# Mutational analysis of a nanobody against NADH dehydrogenase [ubiquinone] 1 alpha subcomplex subunit 2

The nanobody (VHH) covered a surface formed by a β-strand, a neighbouring helix and adjoining loops near the C-terminus of its target, NADH dehydrogenase [ubiquinone] 1 alpha subcomplex subunit 2 from Apinae. Nonpolar side chains lay among charged ones across this surface.

Target sequence: MAAIKFGPQLKELRILLCQTSKSSQGVRDFIKQQYVPLKRSNPQFPVLIRECSDTEPVLYARYELGVEHRVSLQNLKSEEILKCIQELATSKPK

Starting nanobody sequence: QVQLQESGGGLVQPGGSLRLSCAASGTDFDPFRLGWYRQAPGKERELVASIYISGSTTYAESVEGRFTISRDNVKNTLYLQMNSLKPEDTAMYYCRDFDTNSWGQGTQVTVSS

Modelled complex:
């Protein structure tokens, strides 16, 4: 299983989810199944998880110079969320 | 605000082909991830295919090998080439911009003998 390594351009990930909604089920599954291996590969990298009532799940990726990408995680499965994170880790900000 | 408009749906016989288009307008269109979803009557909306800004693609198992997603960044257009269509592909097809969680109004695809 290839480990994701966050490069110097990506500074922070923030994940918002609802603890009960169906649309956040994939995010809950991702946290259960994949968060620990991700943190172990990147122990000093901030991955902030926030539970919010009545919100759709979203991933914010913050880069250098205050650049931020927003990606909806609504109705994505755990493996799709991991793919999004992999793509964000290798993407350049616009 | 990104606005999305699908087109290209229609009635087609089994084994036939259609090409769906999704035109984007309204703002700078440089989404990290775009996708096509479909919804058959009485069923939940399901992801069919997606494409990342890198060019990387994903497909549902039910359409892999038959459908091809692509994007034209000059025309700000997302495409879905659908080959070897089956009756179970009958659905309303929607495009989605994952950055803004924007959806089009949909285009109907009907596969019937």
């Amino acid at each position: 299983m290839a480990a994701i390594k966050f490069g110097p351009q990506l500074k922070e990930l923030r994940i918002l989810l609802c603890q009960t909604s169906k649309s956040s089920q994939g995010v809950r599954d991702f946290i259960k199944q994949q968060y620990v291996p991700l943190k172990r590969s990147n122990p000093q990298f901030p991955v902030l998880i926030r539970e919010c009532s009545d919100t759709e799940p979203v991933l914010y990726a913050r880069y250098e110079l205050g650049v931020e990408h927003r990606v909806s995680l609504q109705n994505l499965k755990s493996e799709e969320i991991l793919k999004c994170i992999q793509e964000l880790a290798t993407s350049k900000p616009k | 605000q990104v606005q999305l408009q699908e087109s290209g749906g229609g009635l087609v016989q089994p084994g036939g082909s259609l090409r769906l288009s999704c035109a984007a307008s309204g703002t700078d269109f440089d989404p990290f991830r775009l996708g096509w979803y479909r919804q058959a009557p009485g069923k939940e909306r399901e992801l069919v295919a997606s494409i990342y800004i890198s060019g990387s693609t994903t497909y549902a198992e039910s359409v892999e090998g038959r459908f091809t997603i692509s994007r034209d960044n000059v025309k700000n257009t997302l495409y879905l080439q659908m080959n070897s269509l089956k009756p179970e592909d009958t659905a309303m097809y929607y495009c989605r911009d994952f950055d803004t969680n924007s959806w089009g109004q949909g285009t109907q695809v009907t596969v019937s003998s």

All structures and effects on binding described here came from computation, with no experimental measurement. Residues were numbered sequentially along each chain, without an antibody numbering scheme. Every mutation was in the nanobody, whose binding loops are termed CDR1, CDR2 and CDR3. Each mutant was compared with the parent sequence, the best design at that point, and was carried forward only where stated.

## 1. Alanine at position 31

Alanine in place of Pro31 was predicted to weaken binding. This CDR1 proline had no persistent contact with the target, and the mutant could not be placed reliably. Direct contacts did not explain the loss, although the proline ring may have restrained the loop in a useful shape.

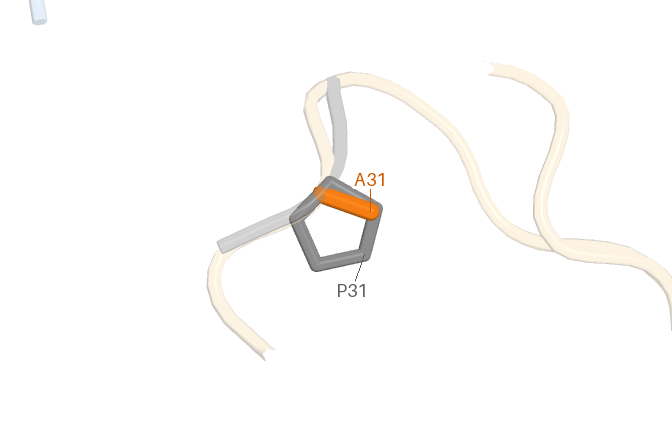
Alanine in place of Pro31, with the old side chain gray and the new one orange; target residues, blue in close-ups, were too distant to be drawn. The close-ups each come from a single predicted structure, whose polar contacts are dashed; the text counts only contacts that most of the models share.

## 2. Phenylalanine at position 52

Phenylalanine in place of Tyr52 left predicted affinity essentially unchanged, and the parent sequence was kept. Either ring at this CDR2 position rested against Lys83, Cys84 and Glu87 of the target helix, suggesting that the hydroxyl was dispensable in this background. A new salt bridge between nanobody Asp30 and target Lys94 brought no net advantage.

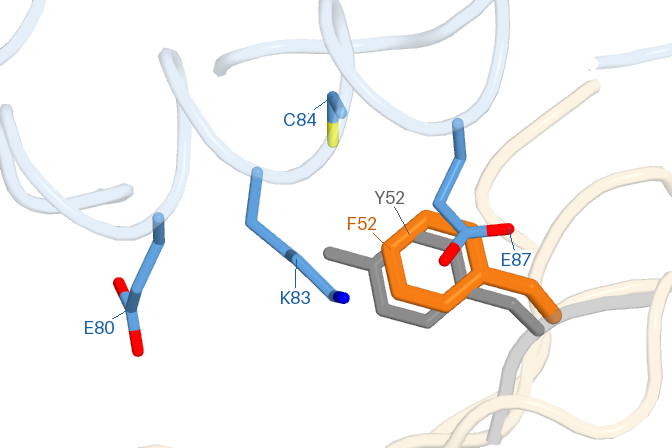
Phenylalanine in place of Tyr52, beside target Glu80, Lys83, Cys84 and Glu87.

## 3. Tryptophan at position 32 and leucine at position 56

Tryptophan in place of Phe32, with leucine in place of Ser56, was predicted to destabilize the complex severely. Phe32 had lain against target Val71, Glu87 and Leu88, while Ser56 had hydrogen-bonded to target Lys83 and Glu87. No dependable bound arrangement emerged. The larger indole may have crowded its site, and a leucine side chain cannot form hydrogen bonds, but the effects were not separable.

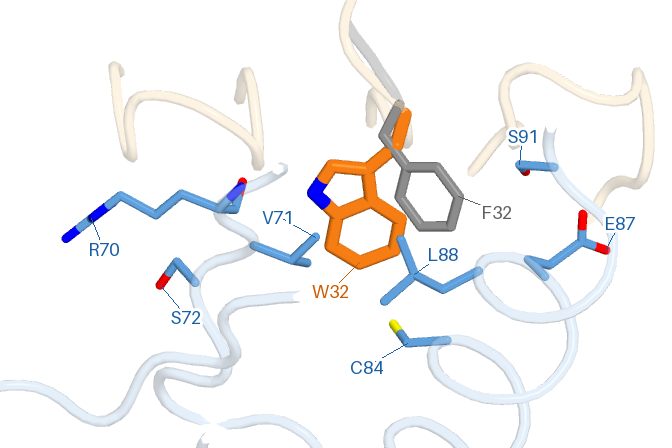
Tryptophan in place of Phe32, overlaid on the parent pose near target Val71, Cys84, Glu87 and Leu88.

## 4. Isoleucine at positions 33 and 52

Predicted affinity decreased sharply with isoleucine in place of both Arg33 and Tyr52. Both original residues had touched target Cys84, and the tyrosine also met Lys83 and Glu87. The mutant's orientation was uncertain. Shorter, β-branched side chains may have covered the helix poorly, although neither mutation could be blamed individually.

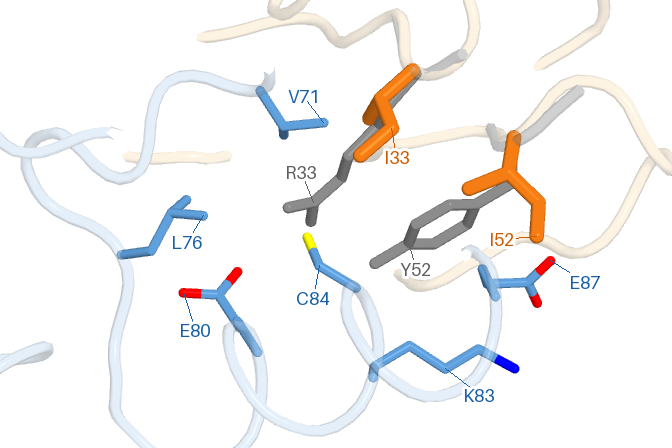
Isoleucine in place of Arg33 and Tyr52, overlaid on the parent pose near target Glu80, Lys83, Cys84 and Glu87.

## 5. Methionine at position 98

Methionine in place of Phe98 was predicted to weaken binding greatly. The main chain of this CDR3 residue had hydrogen-bonded to that of target Ser72, and the mutant gave no reliable complex. Methionine has the same backbone groups, so the effect may have been indirect, through the shape of the loop.

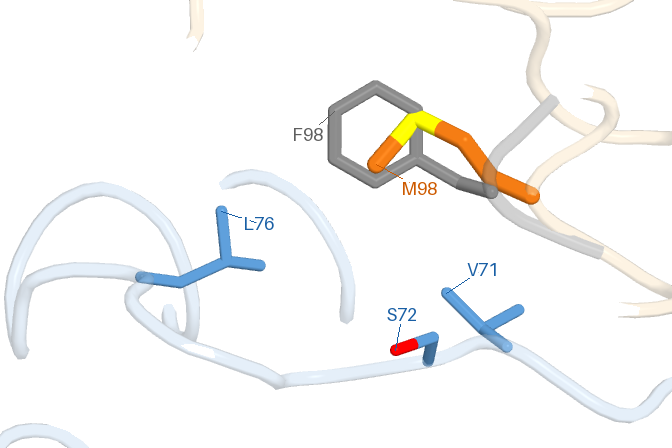
Methionine in place of Phe98, with target Val71, Ser72 and Leu76.

## 6. Isoleucine at position 56 and tyrosine at position 96

With isoleucine in place of Ser56 and tyrosine in place of Arg96, predicted affinity fell steeply. Ser56 had formed hydrogen bonds to target Lys83 and Glu87, and Arg96 to target Ser72. The mutant's contacts could not be assigned. Disrupted polar interactions at the helix, the strand or both could have been responsible.

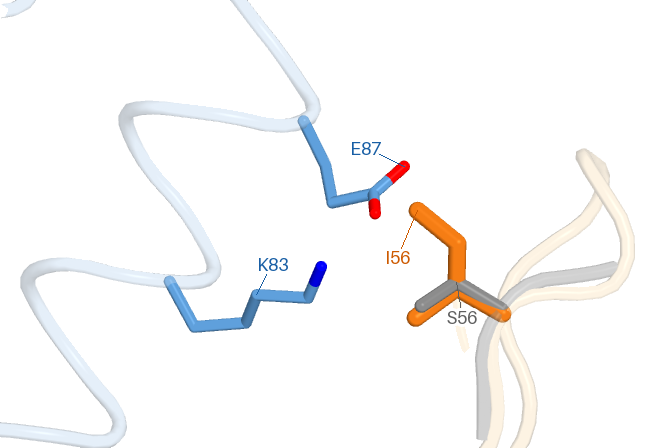
Isoleucine in place of Ser56, overlaid on the parent pose near target Lys83 and Glu87.

## 7. Tyrosine at position 96

Tyrosine in place of Arg96, on its own, was predicted to destabilize the complex strongly. No convincing binding mode remained, perhaps because a rigid ring could not reproduce the flexible arginine's hydrogen bond to target Ser72. This mutation was thus sufficient for a large loss, leaving the effect of isoleucine in mutant 6 unknown.

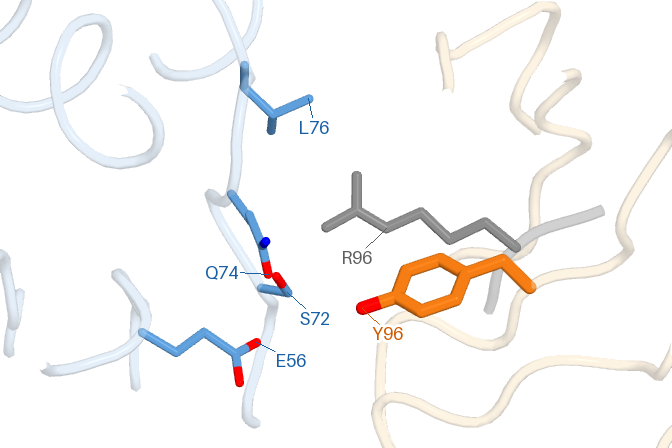
Tyrosine in place of Arg96, near target Glu56, Ser72, Gln74 and Leu76.

## 8. Lysine at position 52

Lysine in place of Tyr52 caused a large decrease in predicted affinity. The ring had covered target Lys83, Cys84 and Glu87, whereas the mutant had no well-defined position. Lysine probably lacked the necessary flat surface, and any attraction to target Glu87 may have been offset by repulsion from Lys83.

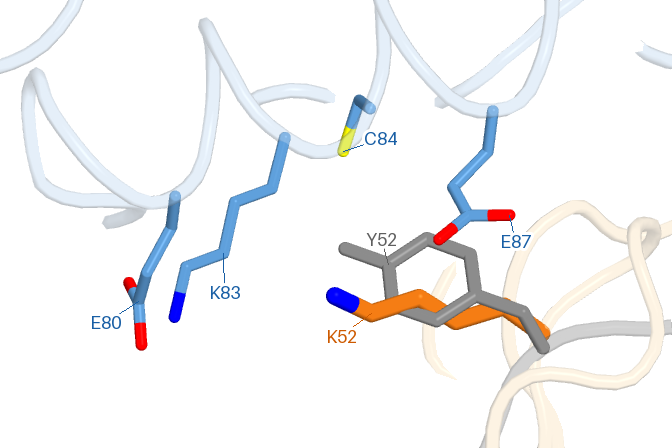
Lysine in place of Tyr52, beside target Glu80, Lys83, Cys84 and Glu87.

## 9. Proline at position 52

Proline in place of Tyr52 was predicted to weaken binding severely. It removed the ring that had leaned on the target helix, and the resulting model was too uncertain to interpret. Proline may also have distorted CDR2, but together with mutants 2 and 8, the result suggested a preference for an aromatic residue.

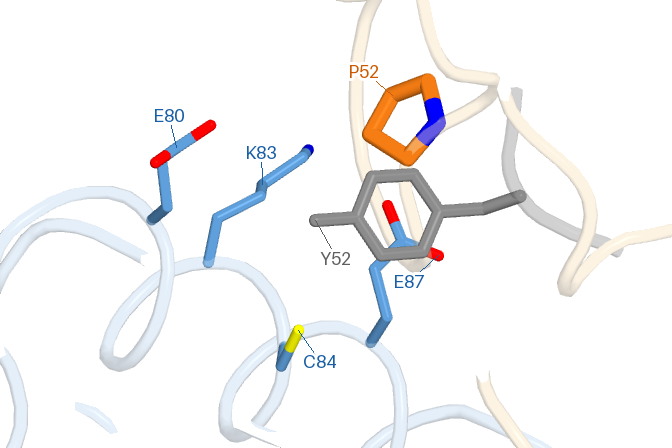
Proline in place of Tyr52, overlaid on the parent pose near target Lys83, Cys84 and Glu87.

## 10. Leucine at position 32 and phenylalanine at position 52

Leucine in place of Phe32, with phenylalanine in place of Tyr52, was predicted to strengthen binding, and this mutant became the parent sequence. Leu32 kept the contacts with target Val71, Glu87 and Leu88 and added Cys84, while Phe52 retained the tyrosine's partners. Nanobody Asp99 gained a hydrogen bond to target His69 and a main-chain pairing with Ser72. Hydrogen bonds from Ser56 to target Glu87 and from Arg96 to target Ser72 were lost.

Because Phe52 alone had been neutral, leucine was the likelier source of the gain. Its smaller nonpolar side chain may have fitted better between strand and helix.

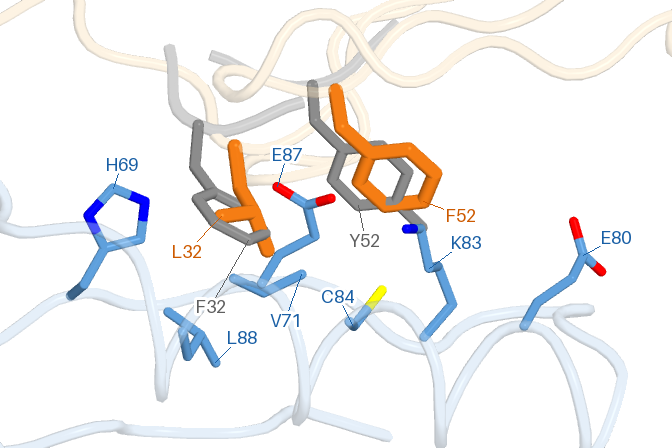
Leucine in place of Phe32 and phenylalanine in place of Tyr52, with target Val71, Lys83, Cys84, Glu87 and Leu88.

## 11. Histidine at position 33 and glutamine at position 98

Histidine in place of Arg33 and glutamine in place of Phe98 together lowered predicted affinity greatly. In the parent, Arg33 formed a salt bridge with target Glu80, and Phe98 touched target Leu76 while pairing with the Ser72 backbone. The mutant could not be positioned with confidence. A shorter, mostly neutral histidine would replace the salt bridge poorly, and polar glutamine would suit Leu76 less well, so either could have contributed.

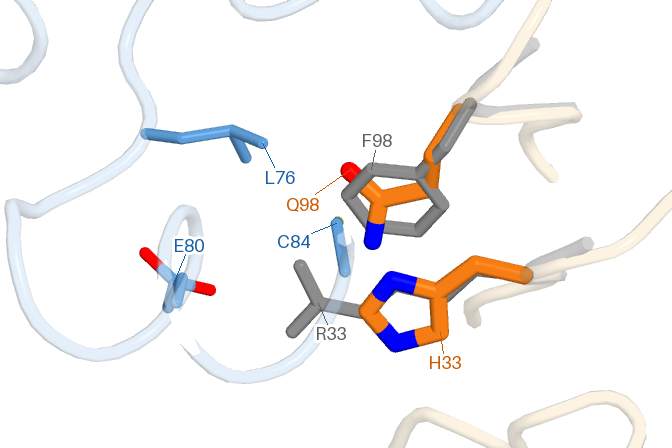
Histidine in place of Arg33 and glutamine in place of Phe98, overlaid on the parent pose near target Leu76, Glu80 and Cys84.

## 12. Proline at position 32

Proline in place of Leu32 was predicted to destabilize the complex greatly. Leucine had spanned target Val71, Cys84, Glu87 and Leu88, and no reliable interface formed in the mutant. Proline was probably too short to fill this site and may also have bent CDR1.

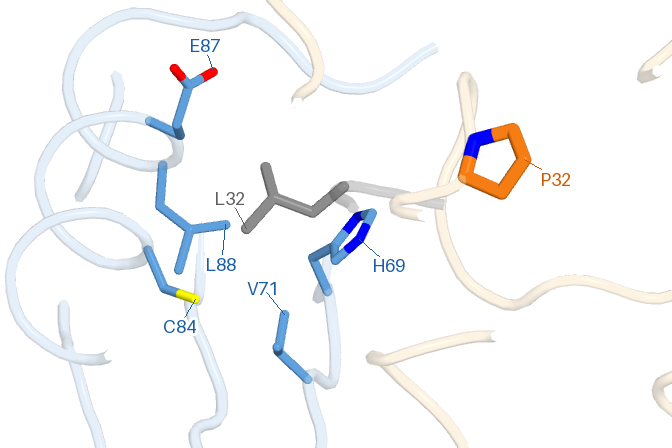
Proline in place of Leu32, overlaid on the parent pose near target Val71, Cys84, Glu87 and Leu88.

## 13. Serine at position 100 and tyrosine at position 101

Serine in place of Thr100, combined with tyrosine in place of Asn101, was predicted to make binding much weaker. Thr100 had only grazed target Arg70, whereas Asn101 had hydrogen-bonded to target Gln74. The mutant's placement was unresolved. Exchanging a compact amide for a bulky ring was a plausible cause, but neither mutation was tested alone.

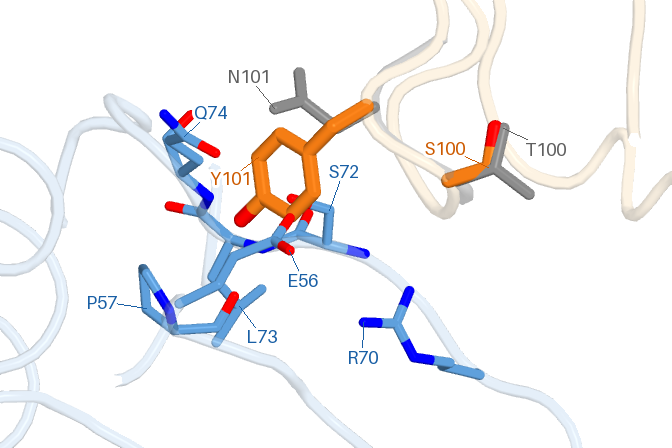
Serine in place of Thr100 and tyrosine in place of Asn101, overlaid on the parent pose near target Arg70, Ser72 and Gln74.

## 14. Tyrosine at position 56

With tyrosine in place of Ser56, predicted affinity dropped sharply. Serine had hydrogen-bonded to target Lys83, and the mutant yielded no trustworthy contacts. Tyrosine carries its hydroxyl much farther from the backbone and may have been too large to preserve that geometry.

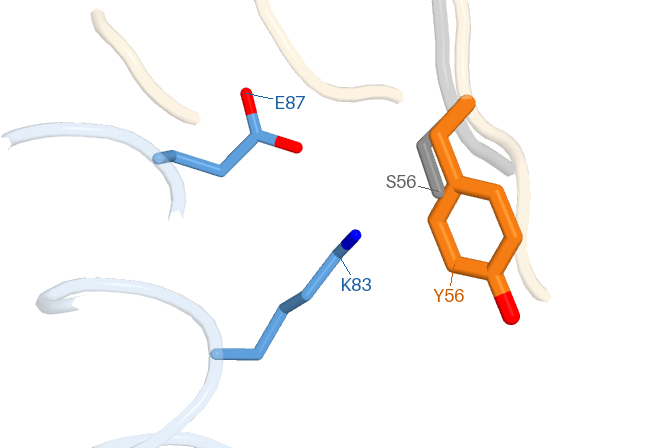
Tyrosine in place of Ser56, overlaid on the parent pose near target Lys83 and Glu87.

## 15. Tyrosine at position 52

Tyrosine in place of Phe52 was predicted to stabilize the complex and was carried forward. The ring still met target Lys83 and Glu87, but no longer Cys84. In CDR1, Phe29 gained contacts with target Val67 and His69, and Asp30 formed a salt bridge with target Lys94. In CDR3, Arg96 lost a hydrogen bond to the target Gln74 backbone, and Phe98 lost its backbone bond to target Ser72 and its contact with Leu76.

The two rings had been equivalent alongside Phe32, so the benefit appeared to depend on context, perhaps through a shift of the whole interface. The new parent sequence differed from the start only by Leu32, isolating that mutation as favorable.

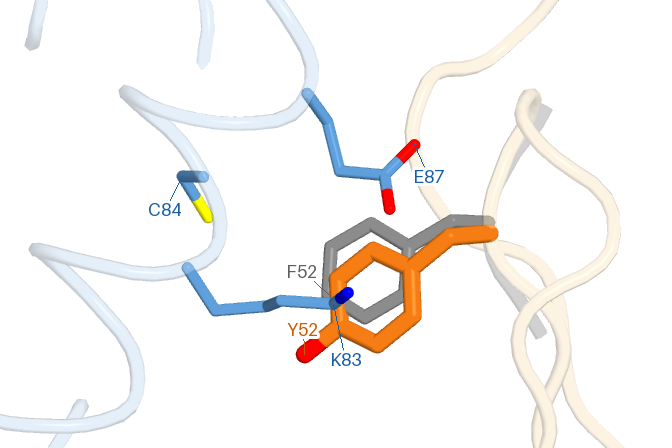
Tyrosine in place of Phe52, beside target Lys83, Cys84 and Glu87.

## 16. Alanine at position 31 and glutamine at position 100

Alanine in place of Pro31, with glutamine in place of Thr100, was predicted to weaken binding severely. Neither original residue contacted the target consistently, and the mutant's pose was uncertain, so contacts offered no explanation. Alanine had been unfavorable in mutant 1, but the contribution of glutamine remained unknown.

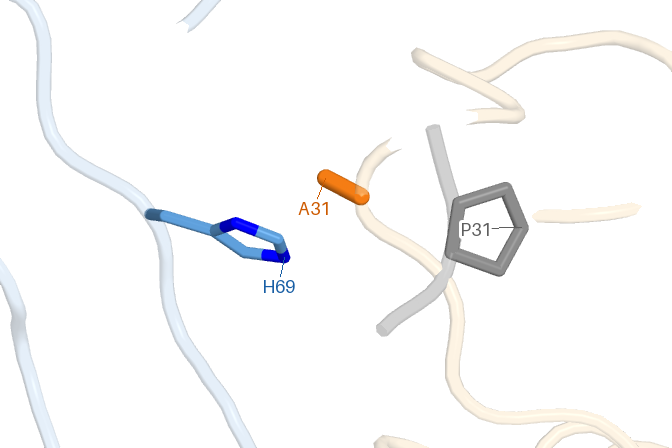
Alanine in place of Pro31, overlaid on the parent pose near target His69.

## 17. Glutamine at position 29

Glutamine in place of Phe29 increased predicted affinity and was retained in the parent sequence. Phenylalanine had rested against target Val67, Glu68, His69 and Pro93, whereas glutamine hydrogen-bonded to the backbone of target Lys94. A flexible amide may have suited this partly polar edge of the site better than a hydrophobic ring.

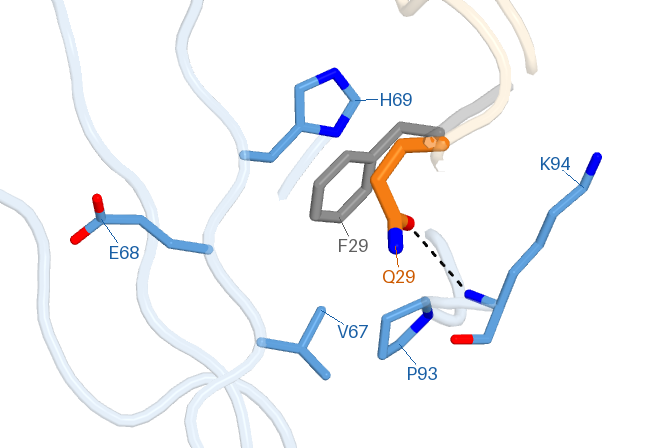
Glutamine in place of Phe29, with target Val67, Glu68, His69, Pro93 and Lys94.

## 18. Leucine at position 54

Leucine in place of Ser54 was predicted to destabilize the complex strongly. This CDR2 serine had engaged target Glu87 through both backbone and side-chain hydrogen bonds, and the mutant had no dependable bound position. Leucine removed the hydroxyl and probably pushed nonpolar bulk against the carboxylate.

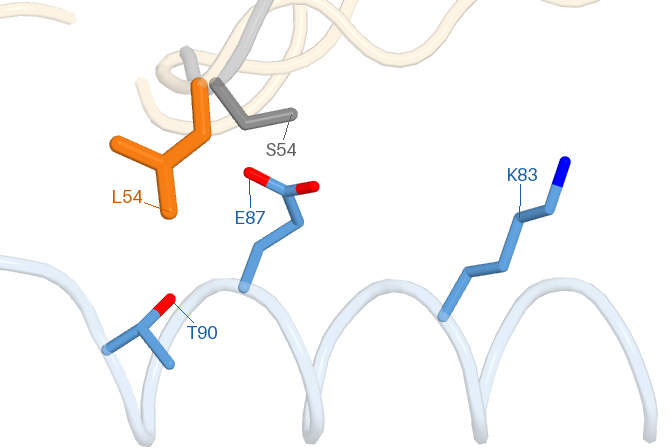
Leucine in place of Ser54, near target Lys83, Glu87 and Thr90.

## 19. Alanine at position 98

With alanine in place of Phe98, predicted affinity decreased. Both residues made only marginal contact with target Ser72, so the interface did not account for the difference. As with methionine in mutant 5, removing the ring may have deprived CDR3 of internal support.

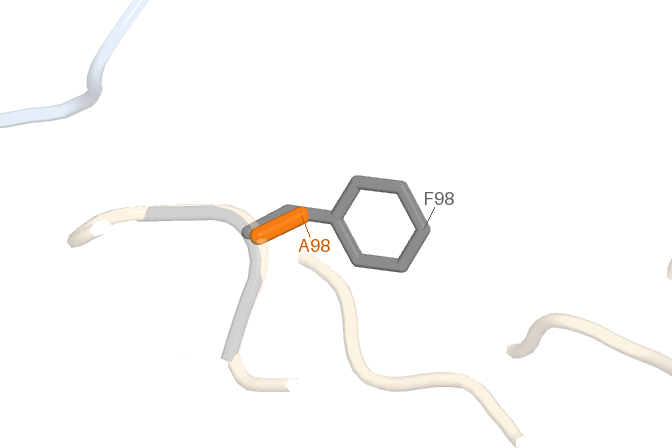
Alanine in place of Phe98, with no target residue near enough to be shown.

## Final design and preferences of the target

The best design was mutant 17, which carried glutamine in place of Phe29 and leucine in place of Phe32. Its predicted affinity was far higher than that of the starting nanobody, and its interface was modelled with moderate confidence.

Final nanobody sequence: QVQLQESGGGLVQPGGSLRLSCAASGTDQDPLRLGWYRQAPGKERELVASIYISGSTTYAESVEGRFTISRDNVKNTLYLQMNSLKPEDTAMYYCRDFDTNSWGQGTQVTVSS

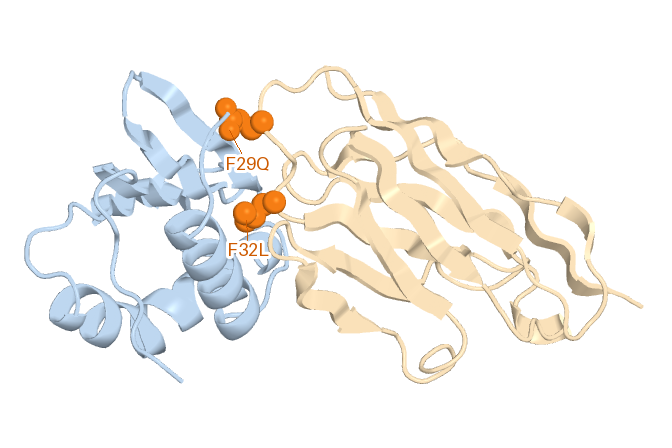
The final complex, with the target pale blue, the nanobody pale orange and the side chains that differ from the start as orange spheres.

The predictions favored a medium-sized nonpolar residue, leucine, at nanobody position 32, against target Val71, Cys84, Glu87 and Leu88. They also favored an aromatic ring at position 52, preferably tyrosine alongside Leu32, over target Lys83 and Glu87. Polar residues surrounded this core. On the helix, nanobody Ser54 bonded to target Glu87, and Arg33 paired with target Glu80. Nanobody Gln29 and Asp30 held the terminal Lys94 of the target, while Asp99 and Asn101 of CDR3 together bonded to target His69, Ser72 and Gln74.

The predictions disfavored bulky replacements for nanobody Ser54 or Ser56, proline at position 32, nonaromatic residues at 52 and tyrosine at 96. They also favored keeping Pro31 and Phe98, which had little direct contact in the final complex but may have shaped the loops. Support for keeping Arg33, Thr100 and Asn101, and for avoiding tryptophan at position 32, was less direct because those changes occurred only in double mutants.